# Designing a minibinder against the flagellar chaperone FliS

The binder covered a mostly helical surface of FliS, the flagellar secretion chaperone from Serpentinimonas. There, a hydrophobic patch lay between a loop on one side and two arginines on the other. The binder was a 64-residue protein with two helices.

Target sequence: MIPPANRSARAYASVALDSRADGSGPHEVVMLLFEGLLERITLGRLAIEQRDVNNKIRHLDRALQILGEGLRTHLDTKAGGELALQLDGLYAYCSVRLLHANAHSDTAALDEVHGLIKQVADAWRETRP

Starting binder: MSEKERRRREAREEFLDWAIDNAMIFLAAIRGFSEEEKEAEAKRFLEFLRRRWRRIQEEVEREQ

Predicted structure:
């Protein structure tokens, strides 16, 4: 289950923006994208529960934008090897699921994407250059 | 939720949305940079975000 938006958003924002700069700078910028994506999925799910079609569309369209323009575009599938190809495939799958959730108000698809992205974000946080 | 707490939440949400737009533009802009250049530019970008967030927090706390 997706945690409450206000608690999770605060935790992610605090970690990304208030952390000491003792790691790779580009790594931290990508963490911000993961946090933003997870937040938008959470807000989209809440909008579906509230039958708020306008906010559902707004939040899920933003999630799709972050996933495609931010995360997939950042992948180096030529130099990143099999891991980069697997991530690209996962991100493509998540995009299809987000489109389905937007079209059909499918909260199960949102829960699936949130879980998958959370796992990737957690692994990313732990694999510092 | 108090009015001040609601204002803090709104400010954070607006800042994060703005920061994500800028992060996506930033990552695209540095794609061709060397790894050393990417590191240097990313640290400057993150410091810029931190400074802006602090100013927004200070402004919200001064509001009555």
């Amino acid at each position: 289950m997706i945690p409450p938006a206000n608690r999770s958003a605060r935790a992610y924002a605090s970690v990304a923006l208030d952390s000491r700069a003792d790691g790779s700078g580009p790594h931290e910028v990508v963490m911000l994208l993961f946090e933003g994506l997870l937040e938008r999925i959470t807000l989209g799910r809440l909008a579906i529960e509230q039958r708020d079609v306008n906010n559902k569309i707004r939040h899920l369209d933003r999630a799709l934008q972050i996933l495609g323009e931010g995360l997939r575009t950042h992948l180096d599938t030529k130099a990143g090897g099999e891991l980069a190809l697997q991530l690209d495939g996962l991100y493509a799958y998540c995009s299809v699921r987000l489109l389905h959730a937007n079209a059909h108000s499918d909260t199960a698809a949102l829960d699936e994407v949130h879980g998958l992205i959370k796992q990737v974000a957690d692994a990313w946080r732990e694999t510092r250059p | 939720m108090s009015e001040k707490e609601r204002r803090r939440r709104e400010a954070r949400e607006e800042f994060l949305d703005w920061a994500i737009d800028n992060a996506m533009i930033f990552l695209a802009a540095i794609r061709g940079f060397s790894e050393e250049e990417k590191e240097a530019e990313a640290k400057r970008f993150l410091e810029f975000l931190r400074r802006r967030w602090r100013r927004i927090q200070e402004e919200v706390e001064r509001e009555q």

All structures and binding outcomes described here came from computation, not from experiment. A script chose the mutations, applying each set to the best design so far.

## Step 1: Arg12Phe, Asp17Glu, Ile20Ser, Arg31Glu

Binder Arg12 lay against target Ala13, Asp17 formed salt bridges with target Arg40 and Arg62, Ile20 contacted target Ile66, and Arg31 grazed target Thr73. The variant was predicted to bind far worse. It could not be placed reliably, leaving the contribution of each mutation unclear.

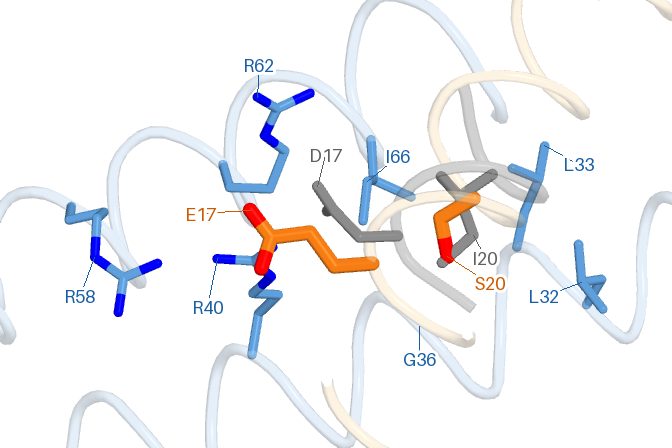
Asp17Glu and Ile20Ser near target Arg40, Arg62 and Ile66, with old side chains gray, new ones orange and target residues blue. Only one of the repeated predictions is pictured each time, with dashes for its possible hydrogen bonds; the discussion ignores those that don't recur across predictions.

## Step 2: Ile20Ser

Ile20, on the binder's first helix, rested against target Ile66. Serine was inferior by the score and gave no dependable binding geometry. A small hydroxyl group probably suited this hydrophobic spot poorly.

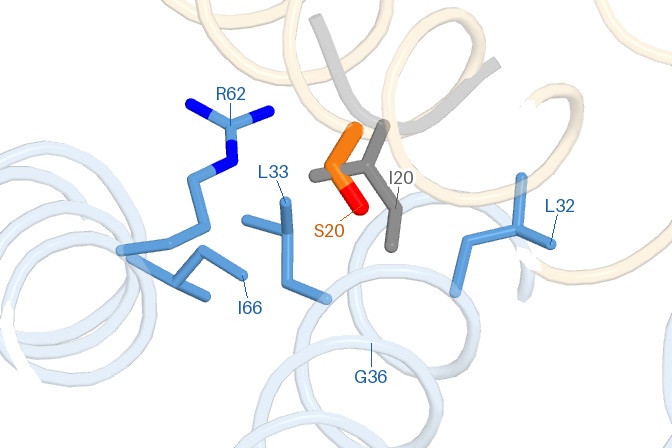
Ile20Ser near target Leu32, Leu33 and Ile66.

## Step 3: Ile25Ala

Ile25, also on the first helix, had no steady target partner. Predicted binding was essentially unchanged, and the mutation was not kept. Alanine made no lasting contact either, suggesting that this position contributed little to the interface.

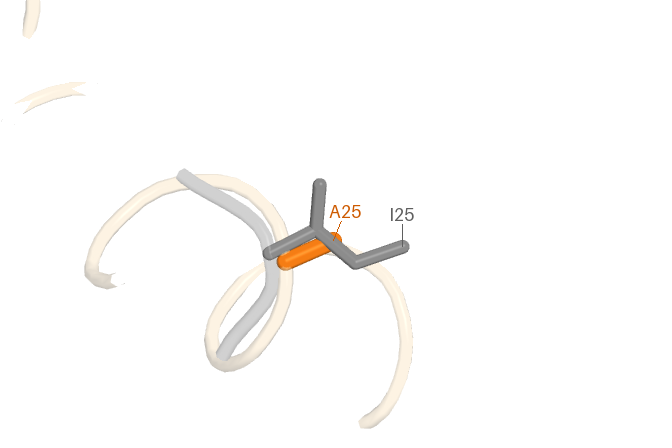
Ile25Ala, with no target residue close enough to draw.

## Step 4: Leu16Lys

Binder Leu16 only brushed target Ala13 and Leu17. With lysine, the design was predicted to bind more weakly. Lys16 formed a salt bridge with target Glu39, but binder Phe15 and Trp53 lost their packing against target Leu17. The new charge pair apparently did not repay the lost hydrophobic contact.

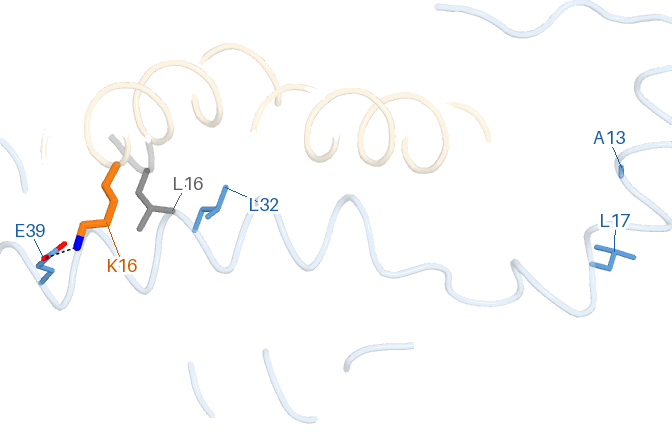
Leu16Lys near target Ala13, Leu17 and Glu39.

## Step 5: Phe26Asp

Phe26, late in the binder's first helix, covered target Val29. Aspartate was far inferior by the score, and the binder's placement became uncertain. Putting a charge where a ring had met a nonpolar surface was the likely cost.

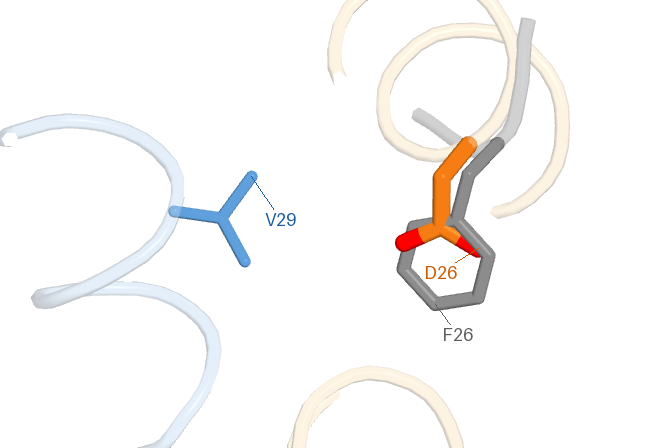
Phe26Asp beside target Val29.

## Step 6: Leu27Ala, Glu39Leu, Leu46Phe, Leu49Tyr

Binder Leu27 contacted target Val29, Leu33 and His74. On the second helix, Glu39 hydrogen-bonded to target Ser24 and Gly25, Leu46 met target Gly25, Glu28 and Val29, and Leu49 grazed target Leu17 and Leu32. Predicted binding was far worse, with no convincing complex. Lost packing, lost hydrogen bonds and crowding could each have contributed.

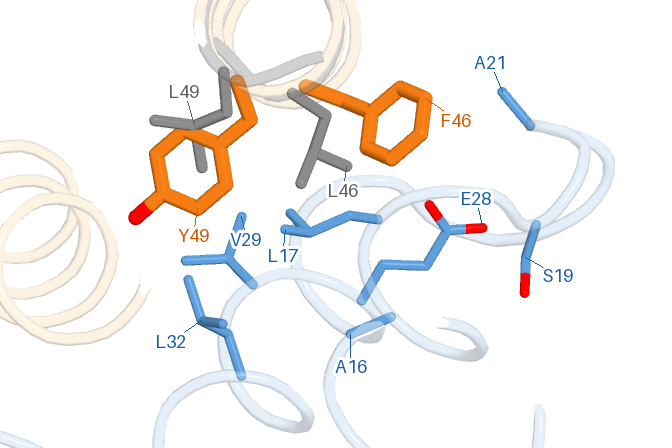
Leu46Phe and Leu49Tyr laid onto the earlier pose, near target Leu17, Glu28, Val29 and Leu32.

## Step 7: Phe15His, Arg44Lys, Glu47Arg

Binder Phe15 leaned on target Leu17, whereas Arg44 and Glu47 had no steady target partners. This set was predicted to bind worse. The binder shifted, and none of the new residues held a target contact. Losing the ring's packing may have mattered, but that change was not isolated.

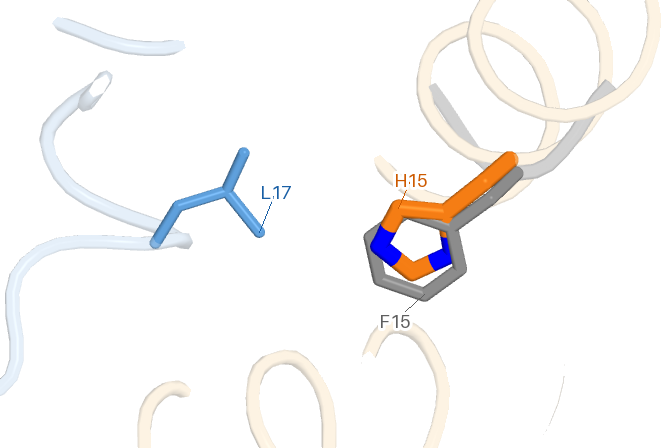
Phe15His near target Leu17.

## Step 8: Met24Phe, Glu39Asp, Arg51Glu

Binder Met24 nestled among target Leu33, Gln65, Glu69 and Gly70. Binder Glu39 bonded to target Ser24 and Gly25, while Arg51 lacked a regular partner. The combination was far inferior by the score and had no reliable placement. Perhaps a rigid ring fitted poorly where flexible methionine had sat, though the other changes could have shared the blame.

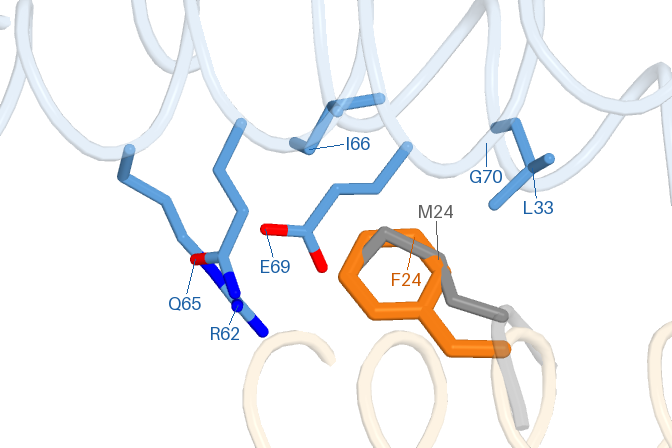
Met24Phe among target Leu33, Gln65, Glu69 and Gly70.

## Step 9: Leu27Ile

Binder Leu27 spanned target Val29, Leu33 and His74. The isoleucine variant was predicted to bind more weakly. The binder moved, and Ile27 kept target Val29 and His74 but lost Leu33. Since the two side chains are isomers, their branching probably made the difference.

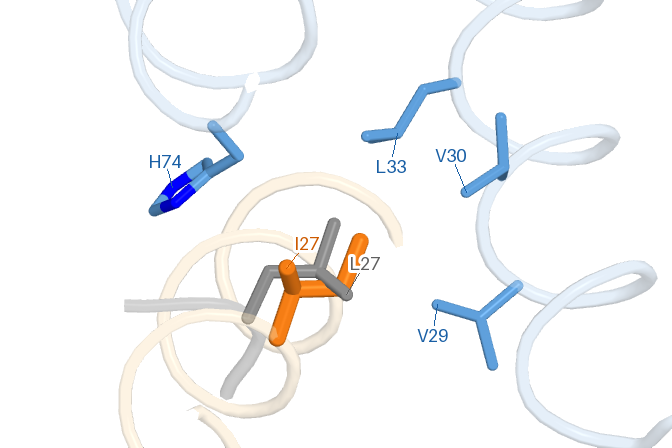
Leu27Ile near target Val29, Leu33 and His74.

## Step 10: Leu16Asn, Ile20Leu, Arg50Leu

Binder Leu16 skimmed target Ala13 and Leu17, and Ile20 met target Ile66. Binder Arg50 lay along target Leu17 and hydrogen-bonded to the backbone of target Ser19. Much weaker binding was predicted, and no trustworthy pose emerged. Leucine's side chain could not replace arginine's hydrogen bond, one of several possible causes.

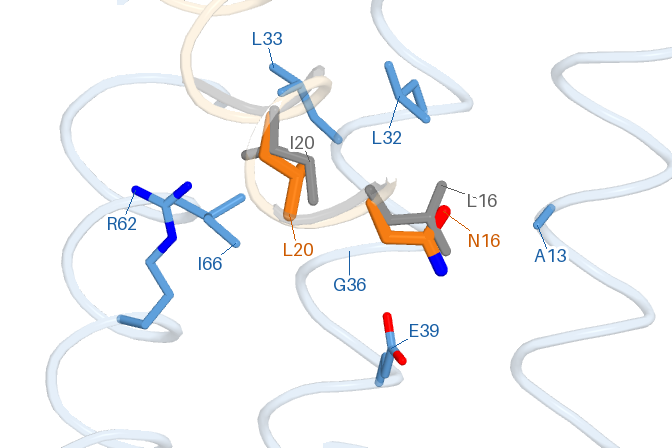
Ile20Leu and Leu16Asn laid onto the earlier pose, near target Ala13, Leu33, Glu39 and Ile66.

## Step 11: Ile20Ala, Phe26Arg, Glu39Gln, Leu49Asp

Binder Ile20 contacted target Ile66, Phe26 covered target Val29, Glu39 bonded to target Ser24 and Gly25, and Leu49 brushed target Leu17 and Leu32. The variant was predicted to bind far worse. Its position was unresolved, plausibly because hydrophobic side chains had been trimmed or exchanged for charged ones.

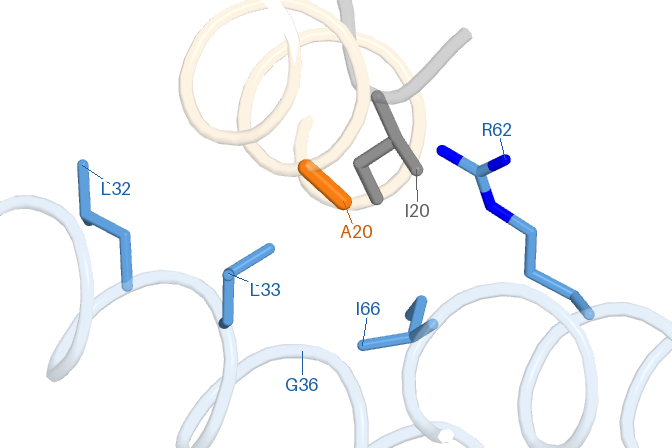
Ile20Ala near target Leu32, Leu33 and Ile66.

## Step 12: Asp17Glu

Asp17, on the binder's first helix, paired with target Arg40 and Arg62. Glutamate was inferior by the score. It retained both salt bridges and a backbone hydrogen bond to target Arg62, so the contacts did not explain the decline. The longer side chain may have been costlier to hold in place.

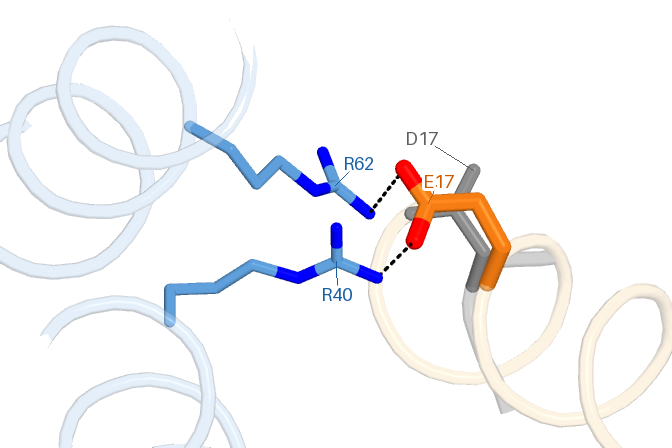
Asp17Glu beside target Arg40 and Arg62.

## Step 13: Glu13Gln, Ile20Val, Ala40Arg

Binder Ile20 sat against target Ile66, while Glu13 and Ala40 had no steady target contacts. This variant was predicted to bind far more tightly and replaced the start as the best design so far.

Val20 still met target Ile66, Gln13 grazed target Glu39 and Leu43, and binder Arg40 found no lasting partner. Elsewhere, binder Arg12 gained a salt bridge with target Glu39, and Leu16 settled onto target Glu35 and Gly36, although binder Glu39 lost its bonds to target Ser24 and Gly25. Valine, smaller but still hydrophobic, may have let the first helix seat better, but no single mutation could be credited.

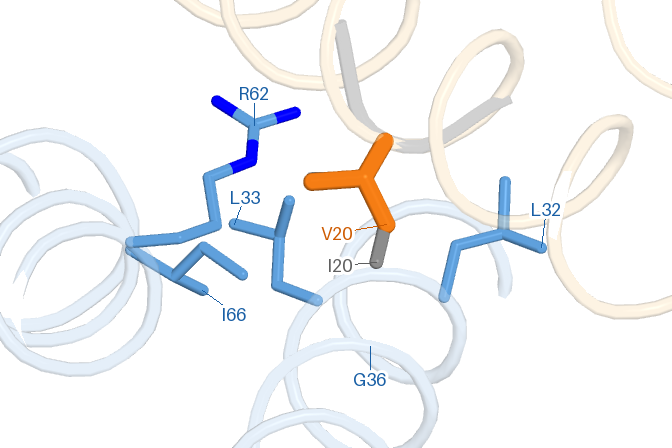
Ile20Val near target Leu33, Gly36 and Ile66, with the old binder laid onto the new pose.

## Step 14: Leu16Val, Ala23Ile, Phe26Gln, Leu46Met

Binder Leu16 now lay across target Glu35, Gly36 and Glu39, and Ala23 lightly touched target Val29, Leu32 and Leu33. Binder Phe26 and Leu46 shared target Val29, with Leu46 also reaching target Ser24 and Glu28. The result was far inferior by the score and lacked a credible pose. Disturbing several nonpolar contacts together probably spoiled the fit.

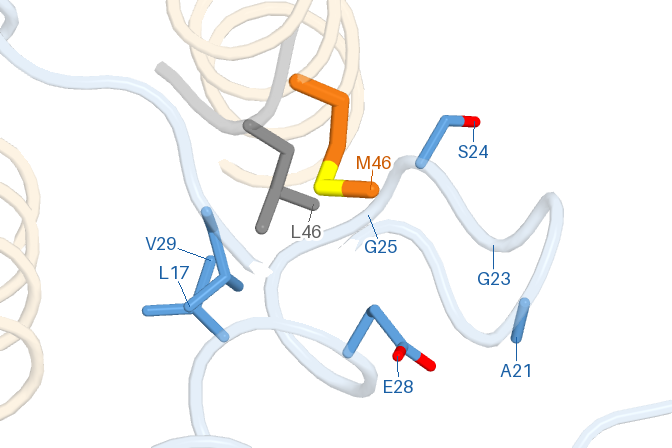
Leu46Met laid onto the earlier pose, near target Ser24, Glu28 and Val29.

## Step 15: Asp21Tyr

Binder Asp21 formed a salt bridge with target Arg62. With tyrosine, the design was predicted to bind worse. The new side chain merely brushed that arginine, and the binder shifted, rearranging its contacts around target Ser24 and Gly25. Loss of the charge pair was the likeliest reason.

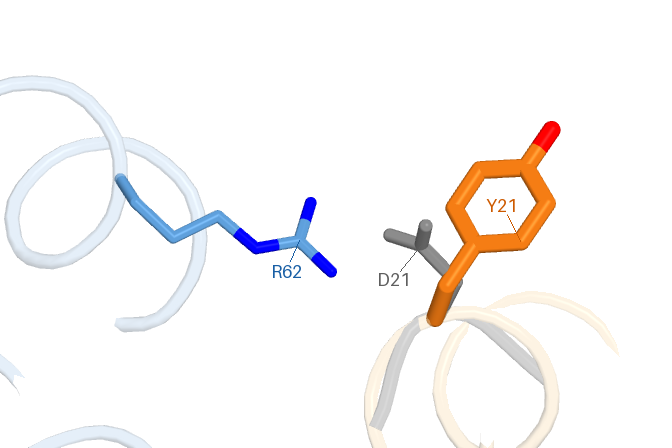
Asp21Tyr beside target Arg62, with the old binder laid onto the new pose.

## Step 16: Phe48Trp

Phe48, on the binder's second helix, made no sustained target contact. Tryptophan was superior by the score and was carried into the best design so far. It had no steady partner either, so the contacts left the gain unexplained.

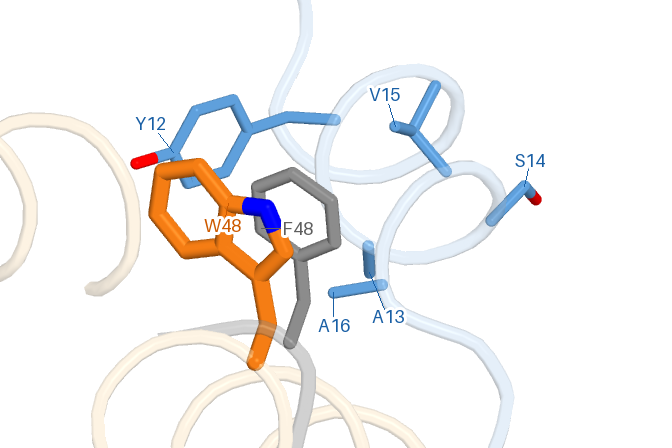
Phe48Trp with target residues Tyr12 through Ala16.

## Step 17: Glu3Ala, Glu39Asp, Phe45Leu

Binder Glu3 had no regular target partner, Glu39 now only skimmed target Ser24, Gly25 and Pro26, and Phe45 pressed on target Val29. Predicted binding stayed about the same, and the set was not kept.

In a shifted pose, Asp39 hydrogen-bonded to the backbone of target Gly25 and rested on target Pro26. Leu45 only grazed target Val29, and Ala3 remained uninvolved. Binder Leu27 lost target Val30, and Ile30 lost target Pro26, so gains and losses may have cancelled.

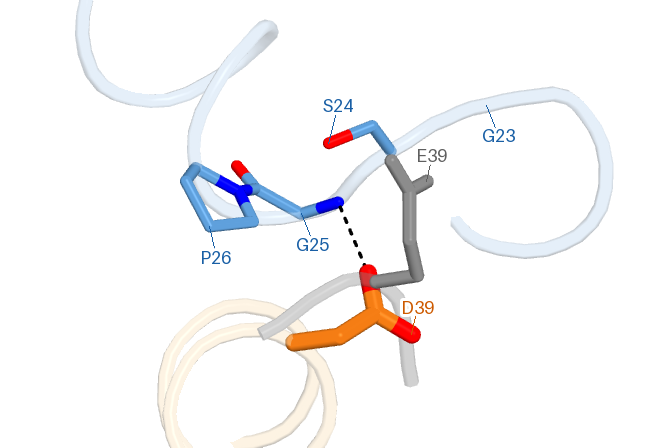
Glu39Asp near target Ser24, Gly25 and Pro26.

## Step 18: Arg8Met, Phe15His, Glu39Asp, Phe45Leu

Neither Arg8 nor, by now, Phe15 of the binder held a steady target contact. Binder Glu39 brushed target Ser24, Gly25 and Pro26, and Phe45 met target Val29. The variant was predicted to bind better and became the best design so far.

The binder shifted, with Asp39 and Leu45 making the same contacts as in step 17, and binder Lys43 and Leu46 gained packing against target Gly25. The two variants differed only at binder positions 3, 8 and 15, none with a lasting target partner, so direct contacts there did not explain the advantage. His15 may have been tolerated here, after appearing in the weaker step 7 variant, because Phe15 had already left target Leu17.

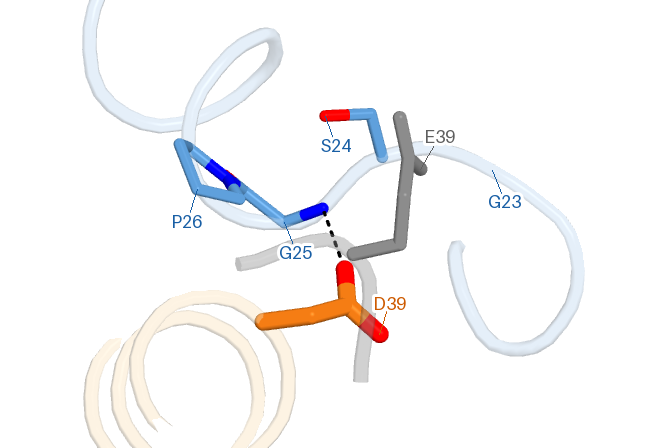
Glu39Asp with target Gly23, Ser24, Gly25 and Pro26.

## The resulting design

The step 18 design was the best overall and was predicted to bind far better than the start, with a confidently modelled interface. It carried Arg8Met, Glu13Gln, Phe15His, Ile20Val, Glu39Asp, Ala40Arg, Phe45Leu and Phe48Trp.

Final binder: MSEKERRMREARQEHLDWAVDNAMIFLAAIRGFSEEEKDREAKRLLEWLRRRWRRIQEEVEREQ

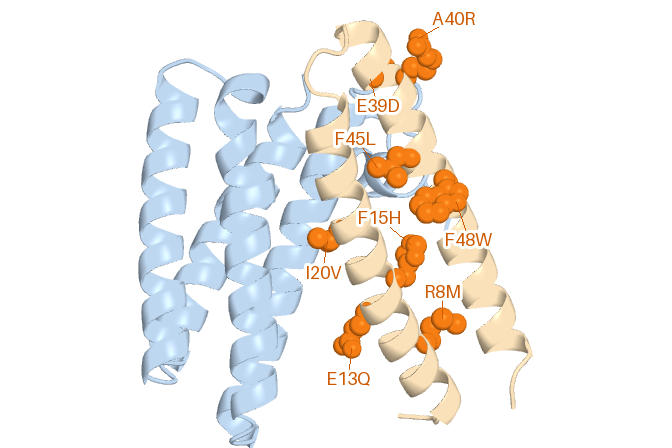
The final complex, with the target pale blue, the binder pale orange and side chains that differ from the start as orange spheres.

## What the predictions favored

The predictions favored a closely fitted hydrophobic face on the binder's first helix. Leu16 lay over target Gly36, Val20 against target Ile66, Ala23 against target Leu33, and Met24 over target Gly70. Aromatic Phe26 covered target Val29, while Leu27 spanned target Val29, Leu33 and His74. Beside this face, aspartate was preferred at binder positions 17 and 21, both pairing with target Arg62 and the former also with target Arg40.

The second helix held the target's loop and the adjoining helix. Binder Asp39, Lys43 and Arg50 supplied hydrogen bonds to the target backbone, while nonpolar Ala42 and Leu46 covered target Gly25. These roles rested on the model, as none was tested by a single mutation.

The predictions disfavored serine at binder position 20, aspartate at 26, lysine at 16 and tyrosine at 21. Even conservative Asp17Glu and Leu27Ile were inferior by the score, suggesting that this surface selected for side-chain length and branching as well as charge and hydrophobicity.